# Reading an antibody interface on a bacterial EndoU nuclease

The starting design is an antibody Fv that sits with both its heavy chain (HC) and light chain (LC) against an EndoU nuclease domain-containing protein from Bacillota. Every structure and binding effect here is computed, and none is measured.

Target sequence: MNIEKTYPNGVRTGNVPHHKTPSKRTGIGQSWFPENWTSKDIETAGQHIASQPNFASAKNGEVIFGDYNGVRVGVIKTDGKIGTIFPDGTKQP

Starting design: VH: EVQLVQSGAEVKKPGSSVKVSCKASGYTFNKGAISWVRQAPGQGLEWMGEIILKYDKTYYAQKFQGRVTITADESTSTAYMELSSLRSEDTAVYYCARYSAAEPSFDYWGQGTLVTVSS VL: NFMLTQPHSVSESPGKTVTISCTRSSGSIIDNDVQWYQQRPGSAPTTVIYRYAMRPSGVPDRFSGSIDSSSNSASLTISGLKTEDEADYYCQSADDDLEEFVFGGGTKLTVL

The two are predicted to dock like this:
Amino acid sequence: MNIEKTYPNGVRTGNVPHHKTPSKRTGIGQSWFPENWTSKDIETAGQHIASQPNFASAKNGEVIFGDYNGVRVGVIKTDGKIGTIFPDGTKQP
Amino acid sequence: EVQLVQSGAEVKKPGSSVKVSCKASGYTFNKGAISWVRQAPGQGLEWMGEIILKYDKTYYAQKFQGRVTITADESTSTAYMELSSLRSEDTAVYYCARYSAAEPSFDYWGQGTLVTVSS
Amino acid sequence: NFMLTQPHSVSESPGKTVTISCTRSSGSIIDNDVQWYQQRPGSAPTTVIYRYAMRPSGVPDRFSGSIDSSSNSASLTISGLKTEDEADYYCQSADDDLEEFVFGGGTKLTVL
Repeated sequence: MNIEKTYPNGVRTGNVPHHKTPSKRTGIGQSWFPENWTSKDIETAGQHIASQPNFASAKNGEVIFGDYNGVRVGVIKTDGKIGTIFPDGTKQP
Repeated sequence: EVQLVQSGAEVKKPGSSVKVSCKASGYTFNKGAISWVRQAPGQGLEWMGEIILKYDKTYYAQKFQGRVTITADESTSTAYMELSSLRSEDTAVYYCARYSAAEPSFDYWGQGTLVTVSS
Repeated sequence: NFMLTQPHSVSESPGKTVTISCTRSSGSIIDNDVQWYQQRPGSAPTTVIYRYAMRPSGVPDRFSGSIDSSSNSASLTISGLKTEDEADYYCQSADDDLEEFVFGGGTKLTVL
């Protein structure tokens, strides 16, 4: 992996050289949660964001942002439920 | 302040080649990638390929594999696209575009270069 | 190999809302993020949406993006339509098998 930026909270952005996905092999096509976050931390963050009132009113496909344990987390609402959970690669506290 | 400035329009005969240049300024040239995208008159956008300068790596769309060559010269901050064995259906505007920056997309485009292939 | 299918044209009156669809023919729309570009006549494209629903700096908030995994599609929605929005709109994604960027066929938006 090629890290282009590391935020103070440990969120990183970058790319994976030679990745089959063109958007991930250069620039900031990939972002990663802090290294000490487990899959359970990520899942819990997603549930926290989904508990916000704006998630219930959001349309499918909308991205809802919120903060969890010092990380700005995005959740894509998919079919009325939690979809992809990702750290915001463009903005962190 | 980021600019991509392309070479001028060209008129070519079938079976010949064309080489279009794209000079970049206003950013570190080896950040991101330079792609080539063409657009035939009245038609949509078609990705042709890219060069990633940091790794000196090229990727080509399958449709153009074997006819297109993408290169770059870091000393002049210039990318090139050469298309060989030209046909009338290659008549199009050829754009260079940068993929990268804080907002991942083709965020800056050249002005386009019209290449006309006629007998 | 997949295609991104857009309606050929849409039209609507100023002040109204339009939605332009972008349907992925195989694989999942959520596998590769979707960008949207606006191209005015005689000009190069400009980004209006990246990474599903994110707006670049300077793009008005009346432009929004969404995805619907059940129909395997992405959408660009333009509310408060203005005559200056008259342009061609392209969605764009990536094909992991071919290792290529893919553009949709384009949609001509007419504002009357």

Numbering is sequential along each chain. Binder residues are marked HC or LC, and unmarked residues belong to the target.

LC CDR3 cradles the stretch from Lys20 to Ser23, where a loop enters a helix. HC Glu50 forms a salt bridge with Arg25, and HC Lys31 with Glu4. LC CDR2 rests against Phe65 and Ile76. Each mutant is made from, and compared with, the best design so far, called the template.

## LC CDR3 and the surrounding loops

Q: What does HC K57I/LC A94D do?

A: It is expected to enhance affinity, and becomes the template. LC Ala94 touches only Pro22, whereas aspartate lies along Thr21, Pro22 and Ser23 and hydrogen-bonds to Ser23, including its backbone. A short carboxylate suits the exposed amides at the start of a helix. In CDR2, HC Ile57 meets His18 as the lysine did. Either mutation may contribute.

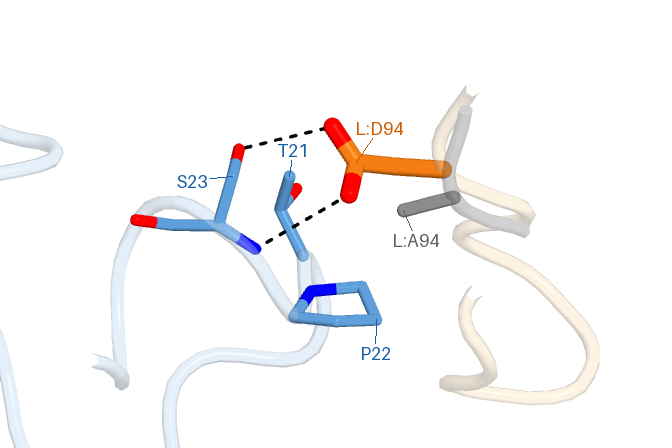
LC A94D beside Thr21, Pro22 and Ser23, with the old side chain gray, the new one orange and target residues blue. Dashes in these pictures mark polar contacts in a single prediction; the text goes by what most predictions agree on, which may be fewer bonds.

Q: How does HC F106Q/LC M54V fare?

A: Predicted affinity is higher, and both mutations are carried forward. In LC CDR2, the shorter valine keeps methionine's contact with Val63 but gives up Phe65. Neither residue at HC 106 steadily touches the target, yet nearby HC Tyr99, HC Ala101 and HC Pro104 gain contacts with Ile28, Gly14 and Thr90, respectively. HC CDR3 may be settling differently.

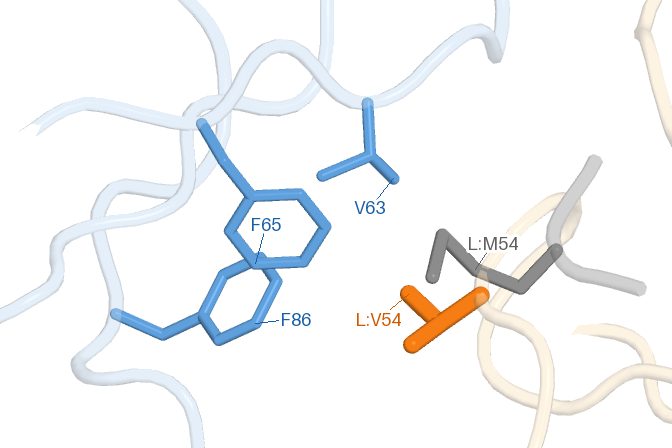
LC M54V with Val63, Phe65 and Phe86.

Q: What about HC P104D/LC D94A?

A: The calculation strongly disfavors it. LC Ala94 cannot make the side-chain hydrogen bonds to Ser23, and in HC CDR3, aspartate only grazes Thr90, where the proline ring rested. Both losses could matter.

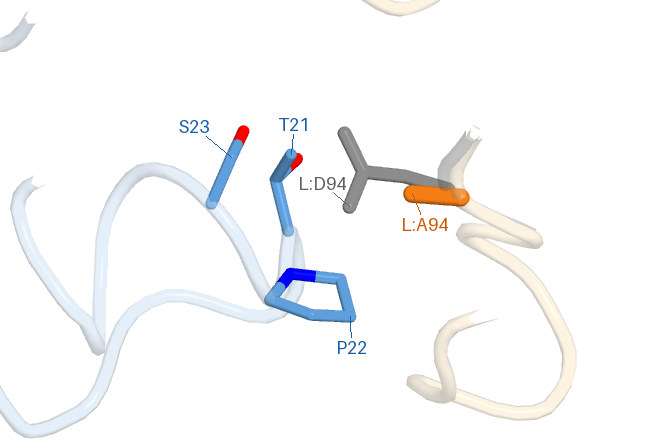
LC D94A with Thr21, Pro22 and Ser23.

## Around the target's short helix

Q: Which way does HC I57K/Y99F move the design?

A: It is expected to reduce affinity. HC Phe99 retains Ile28 but, lacking tyrosine's hydroxyl, no longer meets Gly27. The flexible HC Lys57 also fails to hold isoleucine's contact with His18, so the blame cannot be assigned to either alone.

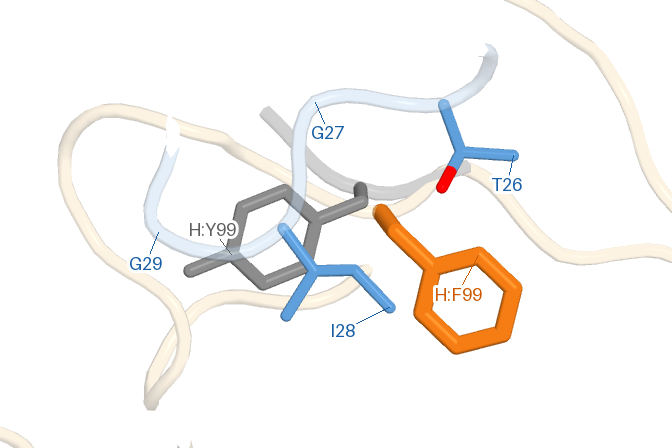
HC Y99F with Thr26, Gly27, Ile28 and Gly29.

Q: What follows from HC S35N, in CDR1?

A: This mutant is more likely to bind, by the model, and is the new template. Serine and asparagine both merely brush Thr26. However, HC Glu50 gains a hydrogen bond to Thr26, while HC Lys54 and HC Tyr55 regain bonds to Asn2. The larger amide may help indirectly, by positioning HC CDR2.

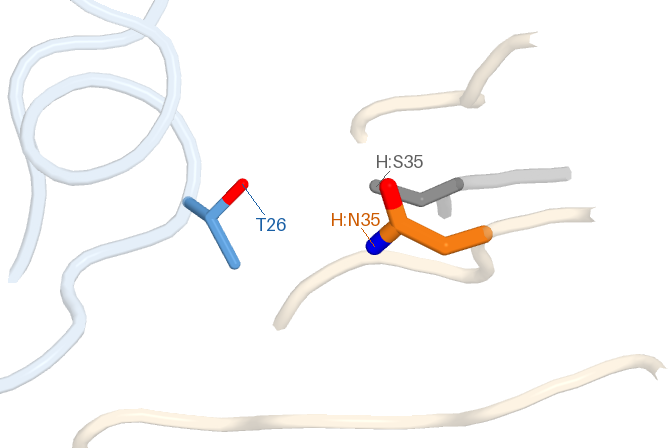
HC S35N beside Thr26.

Q: And HC Y99T/LC D94S?

A: Predicted affinity is much lower. HC Thr99 preserves the hydrogen bond that tyrosine makes to the Gly27 backbone in this template, but loses the packing against Thr26 and Ile28. LC Ser94 touches only Pro22, suggesting that a small hydroxyl cannot stand in for the carboxylate.

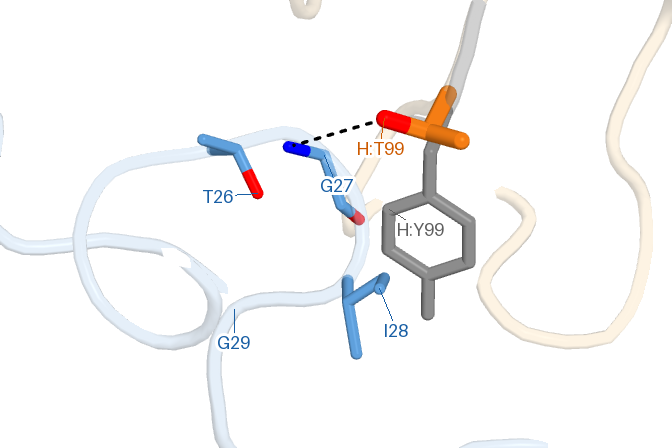
HC Y99T with the stretch from Thr26 to Gly29.

Q: What happens with LC I30D/D94Y?

A: It is far less likely to bind, by the model. No reliable pose emerges, so its contacts are unknown. LC Ile30, in CDR1, only skims Thr78 in the template. Exchanging the closely fitted LC Asp94 for a bulky ring seems the likelier cause.

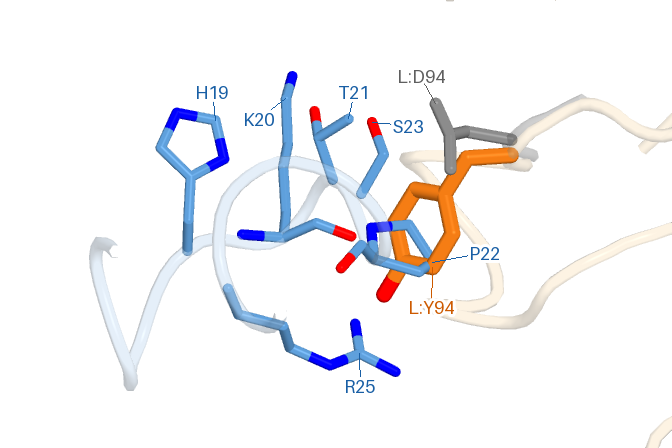
LC D94Y laid onto the template's pose, near His19 to Ser23 and Arg25.

Q: How does HC I52M/LC F101W compare?

A: The calculation disfavors it. HC Met52 keeps isoleucine's contacts with Pro17 and Arg25. In CDR3, LC Trp101 retains Pro22 and Ile28 but loses Ser23, perhaps because the larger ring fits less well. The HC hydrogen bonds to Asn2 also disappear, although LC Glu99 gains a salt bridge with Arg25.

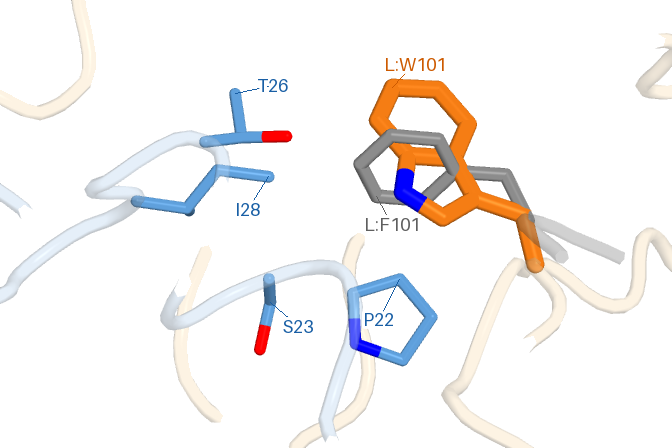
LC F101W with Pro22, Ser23, Thr26 and Ile28.

## The target's strands and the interface rim

Q: What should we expect from HC A101K/LC R51I?

A: It is expected to reduce affinity sharply. HC Ala101 nestles against Glu4, Thr13 and Gly14, bonding through its backbone to Glu4 and Thr13. Lysine loses this fit, plausibly for lack of room. In LC CDR2, isoleucine gives up arginine's hydrogen bond to the Gly29 backbone and its firm packing against Ile76 and Phe86.

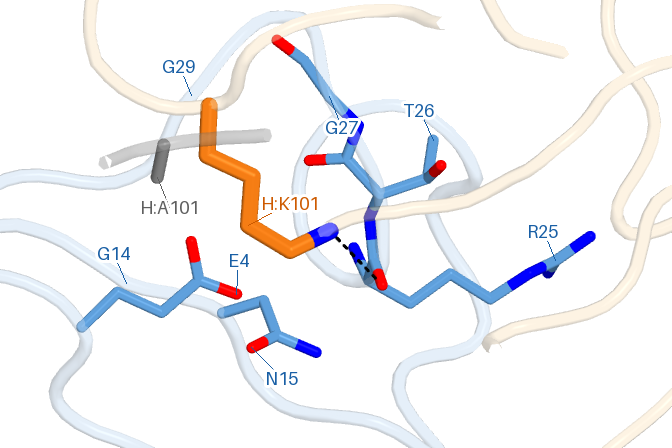
HC A101K with Glu4, Gly14, Asn15 and nearby target residues.

Q: Where does LC A53T/E100V land?

A: Its predicted affinity is far lower, and the model cannot place it with confidence. In the template, LC Ala53 in CDR2 lies against Glu62, while LC Glu100 in CDR3 scarcely reaches Pro22. Branched side chains might disturb these loops, but the contacts do not explain so large an effect.

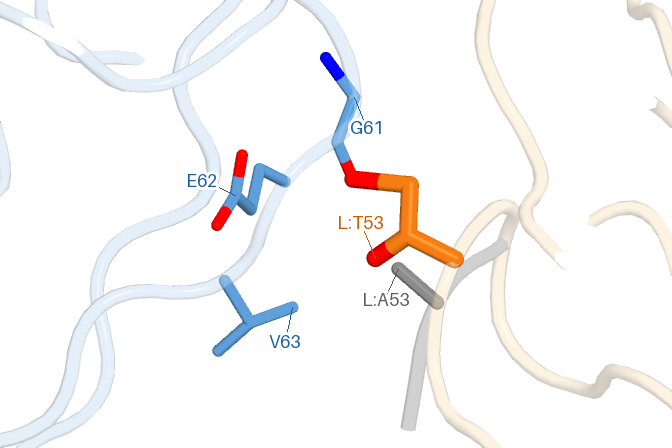
LC A53T with Gly61, Glu62 and Val63.

Q: What does LC I30V/N32D, in CDR1, do?

A: Predicted affinity is essentially unchanged, and the template stays. Before and after, LC 30 only grazes Thr78 and LC 32 only grazes Thr21. Such marginal positions may tolerate replacements of similar shape.

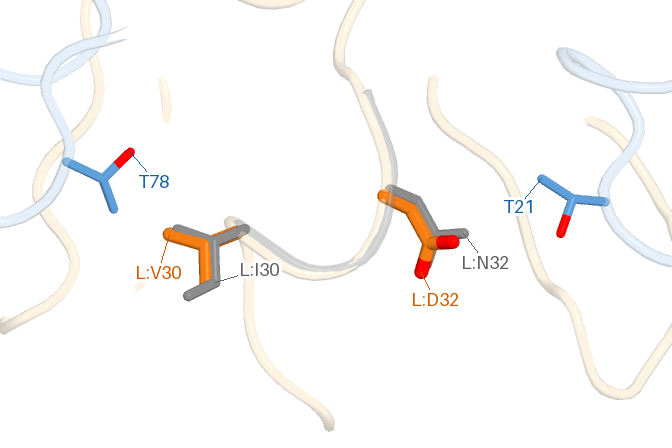
LC I30V/N32D with Thr21 and Thr78.

## The CDR3 loops

Q: How does the model treat LC D94V/F101L?

A: It is strongly disfavored by the calculation, with no dependable pose to inspect. Valine cannot reproduce aspartate's hydrogen bonds to Ser23, and leucine removes the aromatic ring that covered Pro22, Ser23 and Ile28. Together they probably undermine the hold on the helix.

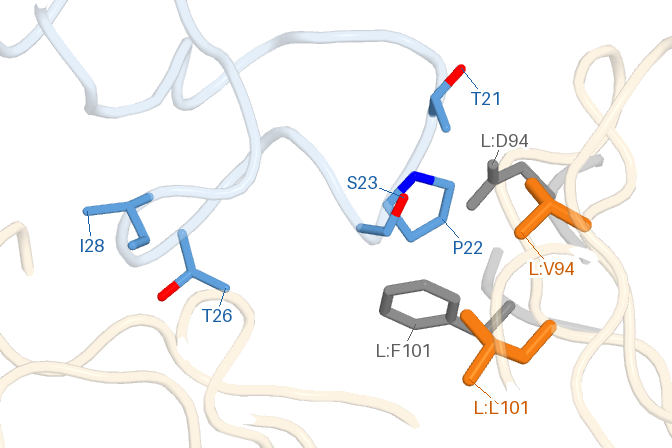
LC D94V/F101L with Thr21, Pro22, Ser23, Thr26 and Ile28.

Q: What comes of HC P104Y/LC D95S?

A: Binding is much less likely, by the model. HC Pro104 rests on Gly89 and Thr90, whereas tyrosine meets Gly29 and bonds to the Ile28 backbone. The pose moves, and HC hydrogen bonds to Glu4 and Thr26 are lost, which may outweigh the new contacts. LC 95 makes only slight contact either way.

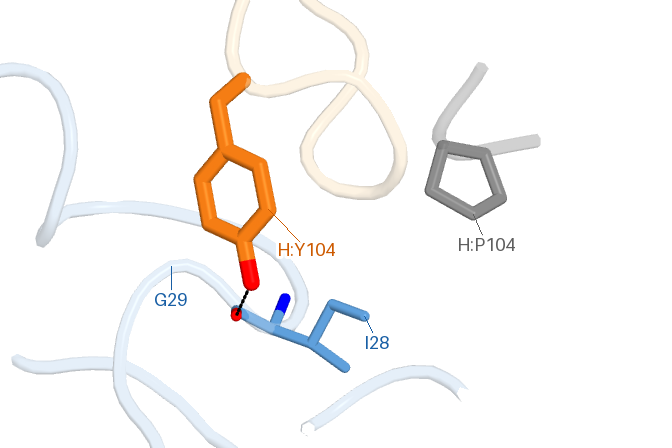
HC P104Y with Ile28 and Gly29, the old binder laid onto the new pose.

Q: What does HC Y99Q do on its own?

A: It is expected to reduce affinity greatly. Tyrosine spans Thr26 to Ile28 and bonds to the Gly27 backbone, but glutamine only brushes Ser23 and Thr26. The binder shifts and loses hydrogen bonds to Glu4 and Thr26, suggesting that the ring helps seat the heavy chain.

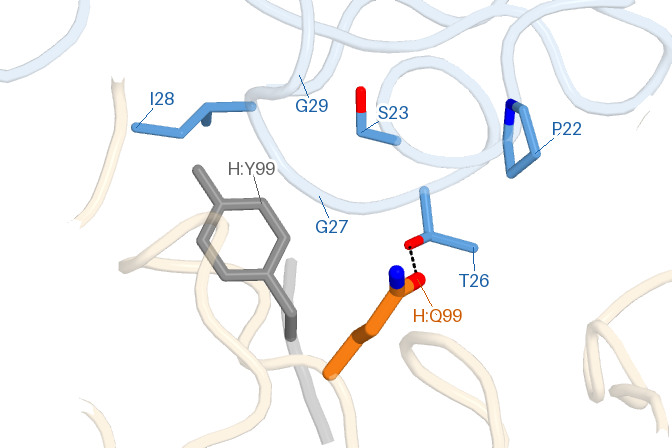
HC Y99Q with Pro22, Ser23 and Thr26 to Gly29.

Q: And HC Y99N?

A: Predicted affinity is lower, though the drop is smaller than with glutamine. Asparagine holds on to Thr26 but loses Gly27 and Ile28. Neither amide appears to replace tyrosine's combination of reach and flat surface.

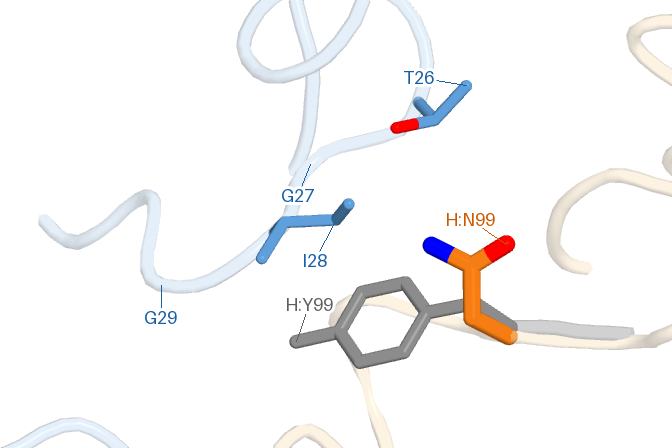
HC Y99N with Thr26, Gly27, Ile28 and Gly29.

Q: How does HC A102S/LC D94A turn out?

A: The calculation disfavors it. HC Ser102 keeps alanine's packing and backbone hydrogen bond with Glu4, while LC Ala94 loses Thr21 and Ser23. The missing aspartate is the likelier cause, though this pair does not isolate it.

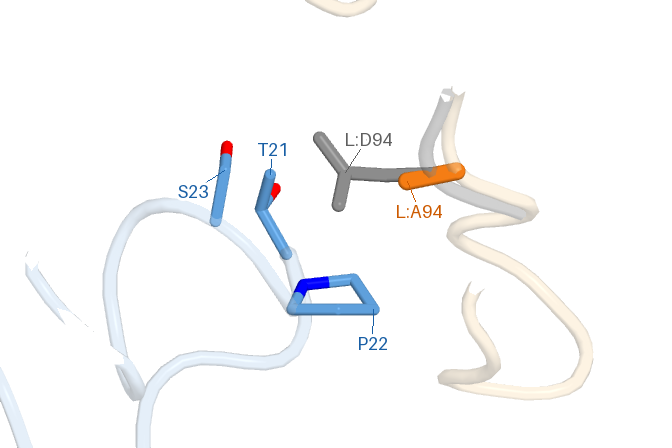
LC D94A beside Thr21, Pro22 and Ser23.

## The whole interface

The best design combines HC S35N/K57I/F106Q with LC M54V/A94D. Its predicted affinity is much higher than the starting design's, and its interface is modelled with confidence.

Final design: VH: EVQLVQSGAEVKKPGSSVKVSCKASGYTFNKGAINWVRQAPGQGLEWMGEIILKYDITYYAQKFQGRVTITADESTSTAYMELSSLRSEDTAVYYCARYSAAEPSQDYWGQGTLVTVSS VL: NFMLTQPHSVSESPGKTVTISCTRSSGSIIDNDVQWYQQRPGSAPTTVIYRYAVRPSGVPDRFSGSIDSSSNSASLTISGLKTEDEADYYCQSDDDDLEEFVFGGGTKLTVL

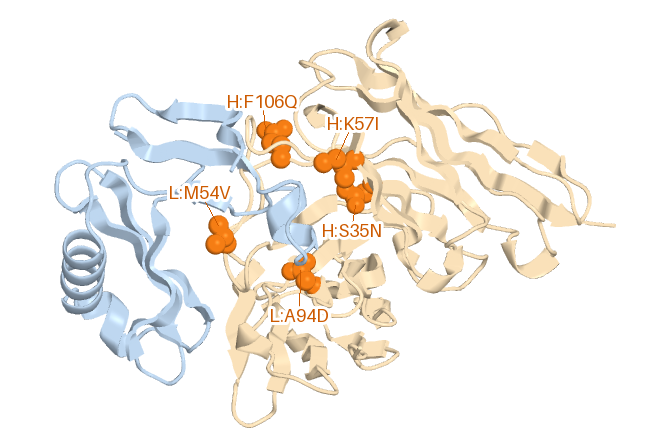
The final complex, with the target pale blue, the binder pale orange and side chains that differ from the start as orange spheres.

The predictions favor a binder that grips the target from Thr21 to Ile28. Tyrosine at HC 99 has the most direct support, its ring lying along Thr26 to Ile28 with a hydrogen bond to Gly27. Aspartate at LC 94 bonds to Ser23, and every mutant that replaces it is disfavored, although each carries another mutation. Phenylalanine at LC 101 completes this patch, and asparagine at HC 35 seems to help indirectly.

Around that center, paired mutations point to a small residue at HC 101 against Glu4 and Thr13, proline at HC 104 against Thr90, and arginine at LC 51 reaching Gly29. Branched hydrophobic residues at HC 57 and LC 54 appear to suit His18 and Val63, and the salt bridge from HC Glu50 to Arg25 is retained.

The predictions argue against shrinking HC Tyr99, removing the LC Asp94 carboxylate, or adding bulk where HC CDR3 already fits closely. A new contact is not enough if the interactions that seat the binder are lost along the way.